Student: The target is phosphoglycolate phosphatase from Pseudomonadota: MRKTIIWDLDNTLYFETEEYKNKLNEATAAAAIKEFNVPLDFKEATKKVKESYATYRDGLEIFSREYGIPHKDLYVSYHNYKSELVKTIAPYEGLLENLKSLQCPQYVFSTSSKDICEKILKHIGLYDFFTDKFYSVEDFDVYKKNESPDVYTRLCQTIGINPQECIFVDDSYSNLDFAKQCGMTTIRIYYGNNSAKDMPFIDSAYKGIEECIAGLKKDYGC

The starting minibinder is: MSERMEELFERFRELAEERGVDLDDREKAKFLQGLLDGGPDPDDAEDFDILLEGTERYVEERR

Tutor: Every structure and binding change here is computed by a model, not measured.

Student: What does mutating binder Gly38 to Tyr do?

Tutor: It is predicted to weaken binding. This loop residue keeps its backbone hydrogen bond to target Asn25, and the ring adds contacts with Glu16, Lys21, Leu24 and Tyr53. Binder Gln33 loses its packing against target Ser172, though, so accommodating the ring may disturb the interface elsewhere.

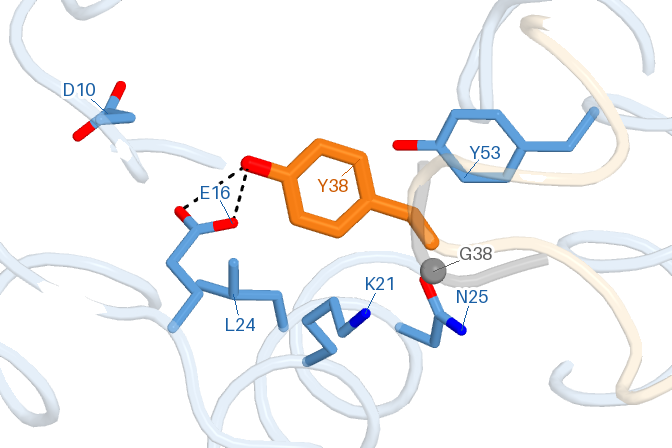
Gly38 to Tyr, with the old residue gray, the new one orange, and target residues including Glu16, Asn25 and Tyr53 blue. Here and below, any dashes link polar atoms that lie close in one sampled model; some don't hold up in repeat predictions, and the text doesn't count them.

Student: And Arg57 to Lys, in the binder's third helix?

Tutor: It scores about level with the starting design, which remains our reference. Lysine rests against target Thr55 as arginine does, and adds a salt bridge to Glu51 without evident benefit.

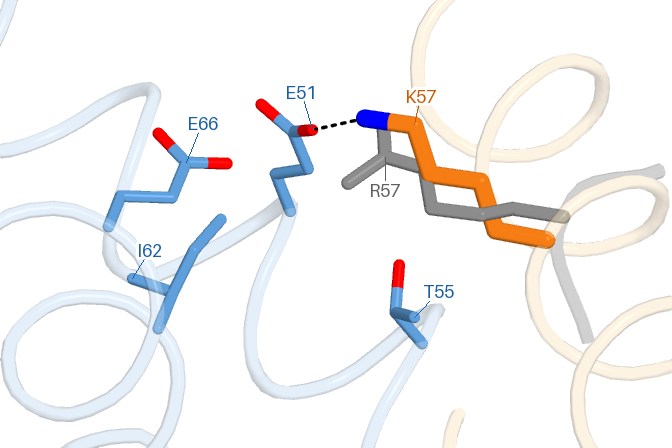
Arg57 to Lys, near target Glu51 and Thr55.

Student: What about Ala29 to Val with Phe31 to Lys, in the second helix?

Tutor: The pair is predicted to bind far worse. In the reference, Ala29 nestles against target Tyr173, Met199 and Phe201, while Phe31 grazes target Arg57. The variant cannot be placed reliably, so its contacts offer no explanation.

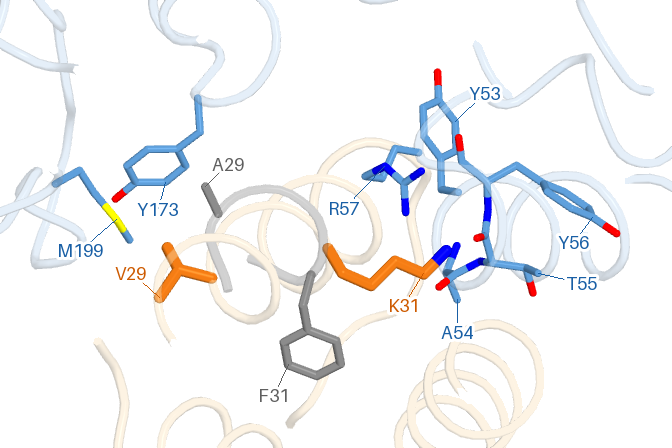
Ala29 to Val and Phe31 to Lys, overlaid on the earlier pose, near target Arg57, Tyr173 and Met199.

Student: How does Asp47 to Glu fare?

Tutor: Predicted binding is essentially unchanged, so Asp47 stays. Either acid reaches from the third helix to form a salt bridge with target Lys50, suggesting that the extra length matters little.

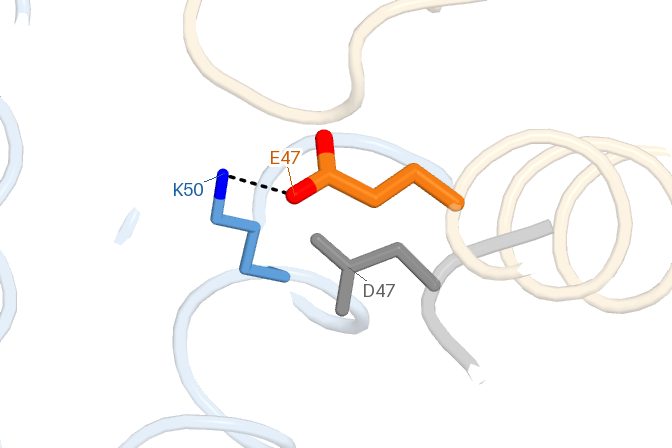
Asp47 to Glu, beside target Lys50.

Student: And Pro40 to Asp with Arg57 to His?

Tutor: That variant scores far below the reference. Pro40, in the loop, normally leans on target Lys50, and binder Arg57 on target Thr55. No dependable arrangement emerges for the variant, and neither mutation can be singled out.

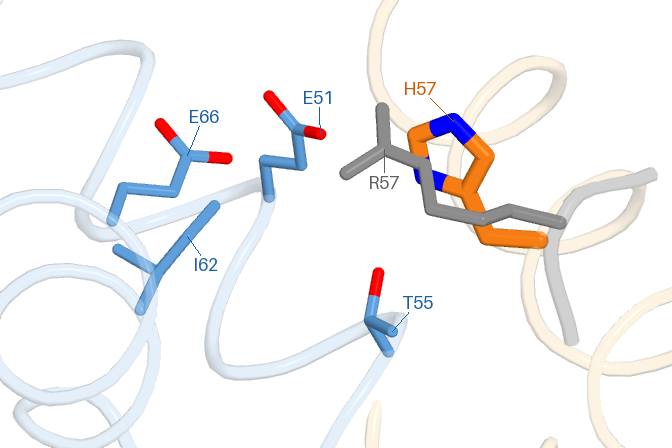
Arg57 to His, near target Glu51, Thr55 and Glu66.

Student: What happens with Arg26 to Val and Ala29 to Leu?

Tutor: They underperform in silico. Valine gives up the salt bridge to target Asp177 and the packing against Phe201. Leucine retains target Met199 but loses Tyr173 and Phe201. Either loss could loosen the second helix's hold.

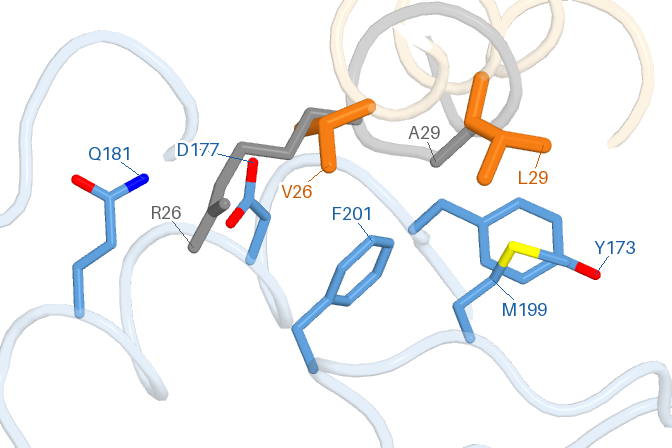
Arg26 to Val and Ala29 to Leu, near target Asp177, Met199 and Phe201.

Student: What about Leu51 to Ala?

Tutor: It is predicted to bind better and becomes the reference. Leucine only brushes target Ala54, and alanine has no lasting contact. Further along the third helix, however, binder Gly54 gains a backbone hydrogen bond to target Thr55, Tyr58 settles against that threonine, and Glu61 meets target Tyr56. Removing bulk may let the helix sit closer.

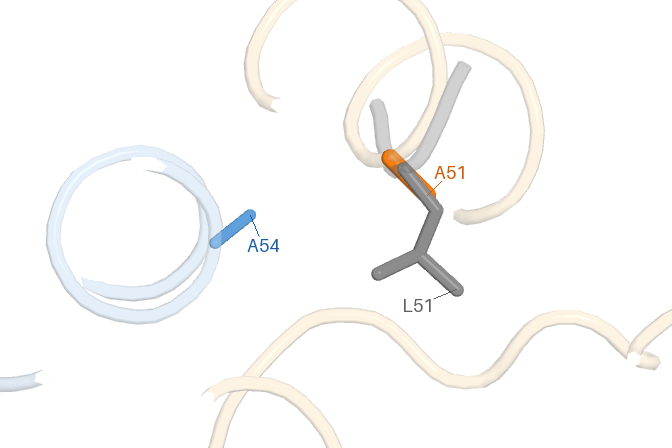
Leu51 to Ala, beside target Ala54.

Student: From there, what do Ala29 to Ser and Arg57 to Leu do?

Tutor: They outperform the reference in silico, and both carry forward. Leucine trades salt bridges with target Glu51 and Glu66 for packing against Tyr56 and Ile62, keeps Thr55, and removes a positive charge near Lys48. Serine only skims target Phe201, but binder Phe31 and Leu32 gain contacts with target Ala54 and Met199, respectively. The added packing may help, though the round isolates neither mutation.

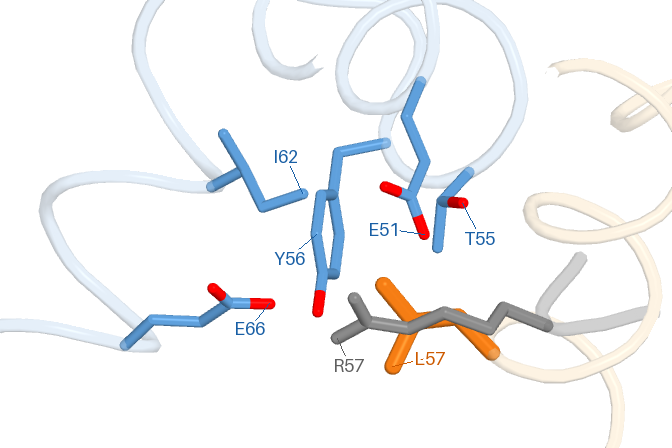
Arg57 to Leu, near target Thr55, Tyr56 and Ile62.

Student: And Gly39 to Ala with Thr55 to Val?

Tutor: By the model, that design is far less likely to bind. Loop residue Gly39 lightly touches target Lys50, Tyr53 and Ala54, while the binder's own Thr55 has no stable target partner. The loop may need glycine's flexibility, but without a trustworthy structure for the variant, that is conjecture.

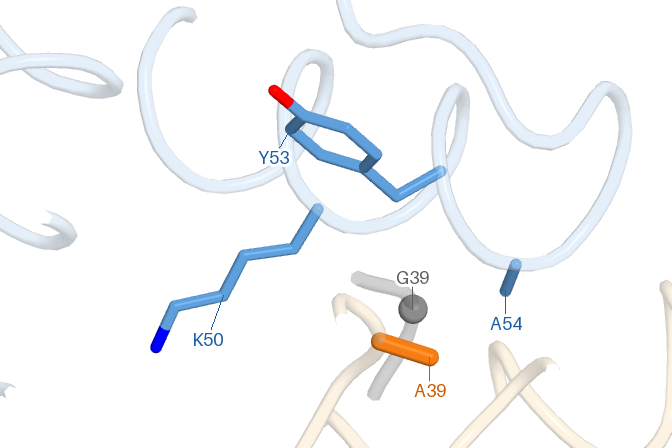
Gly39 to Ala, near target Lys50, Tyr53 and Ala54.

Student: How about Asp37 to Asn with Leu57 to Lys?

Tutor: The pair is predicted to strengthen binding, giving a new reference. In the loop, Asp37's hydrogen bonds to target Ser172, Tyr173 and Ser174 give way to asparagine packing against Tyr53. Lysine keeps target Thr55 and forms a salt bridge with Glu66, while binder Asp25 gains target Met199 and Pro200. Shedding a negative charge near target Asp171 might help. Lys57 makes no difference in the starting design, but its surroundings have changed, so the credit stays shared.

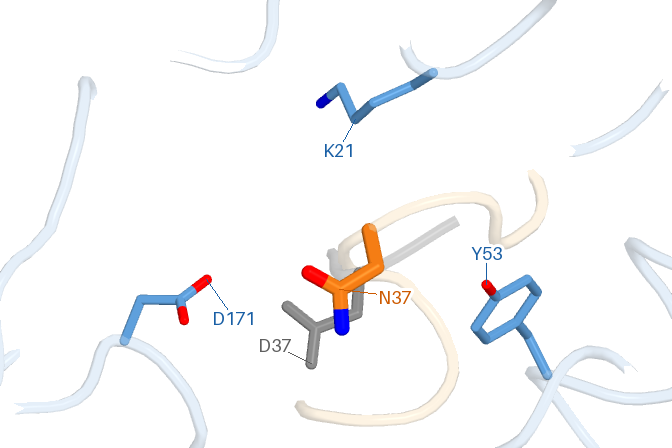
Asp37 to Asn, with the old binder overlaid on the new pose, near target Lys21, Tyr53 and Asp171.

Student: What do Lys30 to Tyr and Tyr58 to Gln give?

Tutor: A design predicted to bind far worse. Lys30's backbone hydrogen bond to target Arg57 gives way to a tyrosine bond with Asp177. Glutamine keeps Tyr58's neighbours, target Thr55 and Arg57, and adds hydrogen bonds. But the binder shifts, separating its Ser29 from target Phe201 and breaking Gly34's backbone bond to target Ala54, which may outweigh the gains.

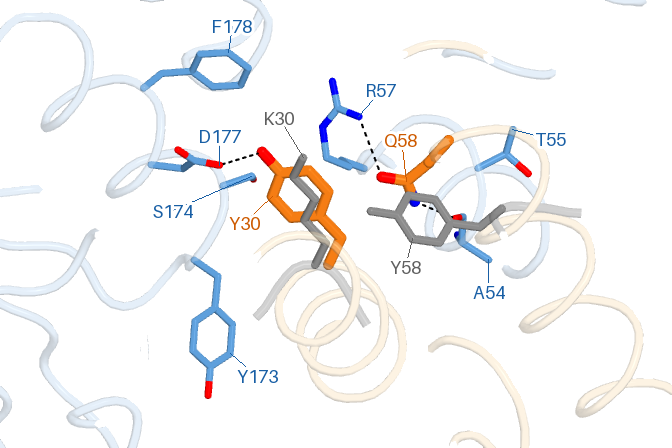
Lys30 to Tyr and Tyr58 to Gln, with the old binder overlaid on the new pose, near target Ala54, Arg57 and Asp177.

Student: And Ser29 to Val with Leu36 to Ser?

Tutor: They underperform badly in silico. In this reference, Ser29 lies against target Tyr173, Met199 and Phe201, whereas valine misses Phe201. Replacing Leu36 removes a loop contact with target Tyr173, and binder Leu32 loses that ring too, probably eroding a hydrophobic patch.

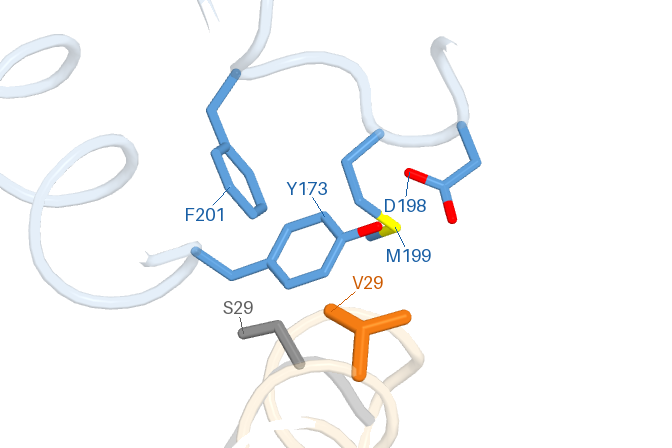
Ser29 to Val, near target Tyr173, Met199 and Phe201.

Student: What if Ser29 to Val comes with Gln33 to Glu?

Tutor: That scores far below the reference. Glutamate retains glutamine's hydrogen bonds to target Ser172 and Tyr173 and adds Ser174. Valine again misses Phe201, however, and binder Asp25, Leu32 and Gly34 lose their contacts with target Pro200, Tyr173 and Ala54, respectively.

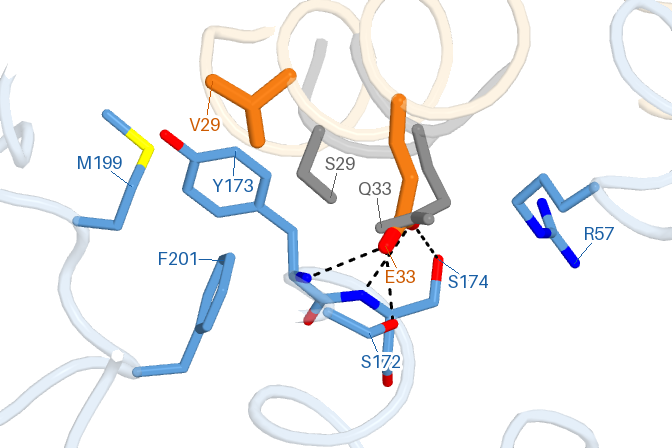
Ser29 to Val and Gln33 to Glu, near target Ser172, Tyr173, Ser174 and Phe201.

Student: What about Ser29 to Tyr?

Tutor: It is predicted to weaken binding sharply. Tyrosine keeps target Tyr173 and Met199 but not Phe201, and binder Asp25 and Gly34 again lose target Pro200 and Ala54. This single mutation suggests that bulk here pries neighbouring contacts apart, consistent with the valine and leucine rounds.

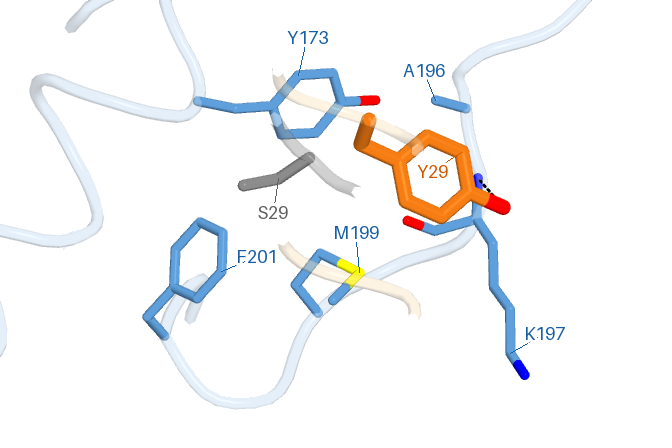
Ser29 to Tyr, near target Tyr173, Met199 and Phe201.

Student: How do Arg26 to Tyr and Lys30 to Leu fare?

Tutor: The design is much less likely to bind, by the model. Tyrosine replaces the salt bridge to target Asp177 with a hydrogen bond, and leucine meets Ser174 but lacks the backbone bond to target Arg57. Binder Asp25 also leaves target Met199 and Pro200. Losing positive charge near Asp177 is a plausible cause.

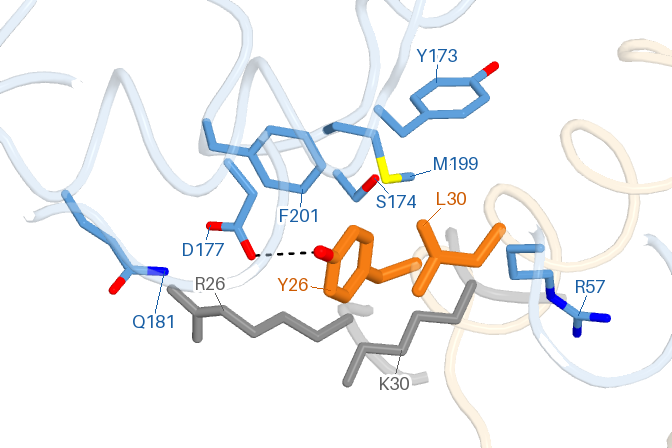
Arg26 to Tyr and Lys30 to Leu, near target Arg57, Ser174 and Asp177.

Student: And Gln33 to Glu alone?

Tutor: It scores about the same as the reference, so Gln33 stays. Glutamate adds hydrogen bonds to target Ser174, while binder Asn37 loses target Tyr53. This points to Ser29 to Val as the main liability in their earlier pairing.

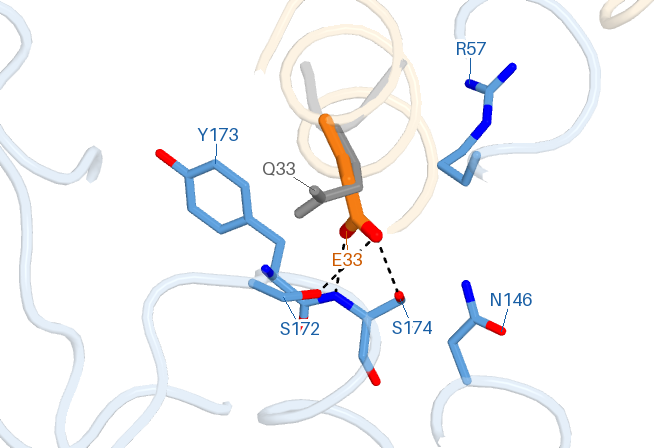
Gln33 to Glu, near target Arg57, Ser172, Tyr173 and Ser174.

Student: Which design comes out best overall?

Tutor: The one carrying Ala29 to Ser, Asp37 to Asn, Leu51 to Ala and Arg57 to Lys. It has a confidently modelled interface and is predicted to bind far better than the start: MSERMEELFERFRELAEERGVDLDDREKSKFLQGLLNGGPDPDDAEDFDIALEGTEKYVEERR

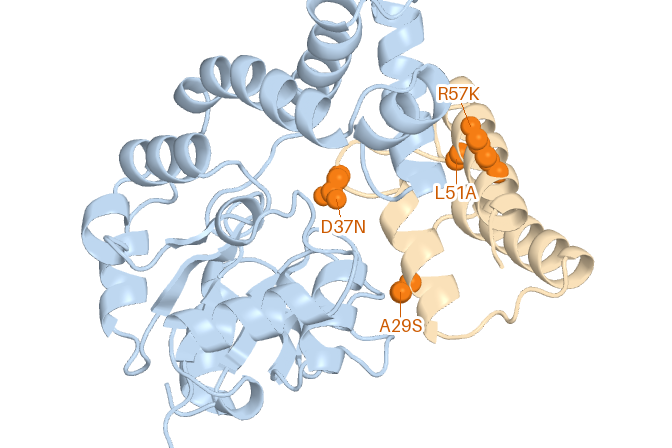
The final complex, with the target pale blue, the binder pale orange and the changed side chains as orange spheres.

Student: What does this target want from a binder?

Tutor: On the second helix, the predictions favor a small residue at 29, serine or alanine, against target Tyr173, Met199 and Phe201, with binder Leu32 and the loop's Leu36 also covering Tyr173. They favor arginine at 26 for target Asp177, and glutamine or glutamate at 33 for hydrogen bonds around Ser172. The best design has neutral Asn37 and keeps glycines at 34, 38 and 39.

On the third helix, they favor an acid at 47 for target Lys50 and alanine over leucine at 51, with binder Gly54 and Tyr58 meeting target Thr55. Position 57 accommodates lysine, arginine or leucine.

They argue against bulk at 29 or 38 and, less certainly because those mutations come in pairs, against replacing Arg26, Lys30, Leu36, Gly39 or Pro40. Extra local contacts often bring no predicted gain when established ones are lost elsewhere.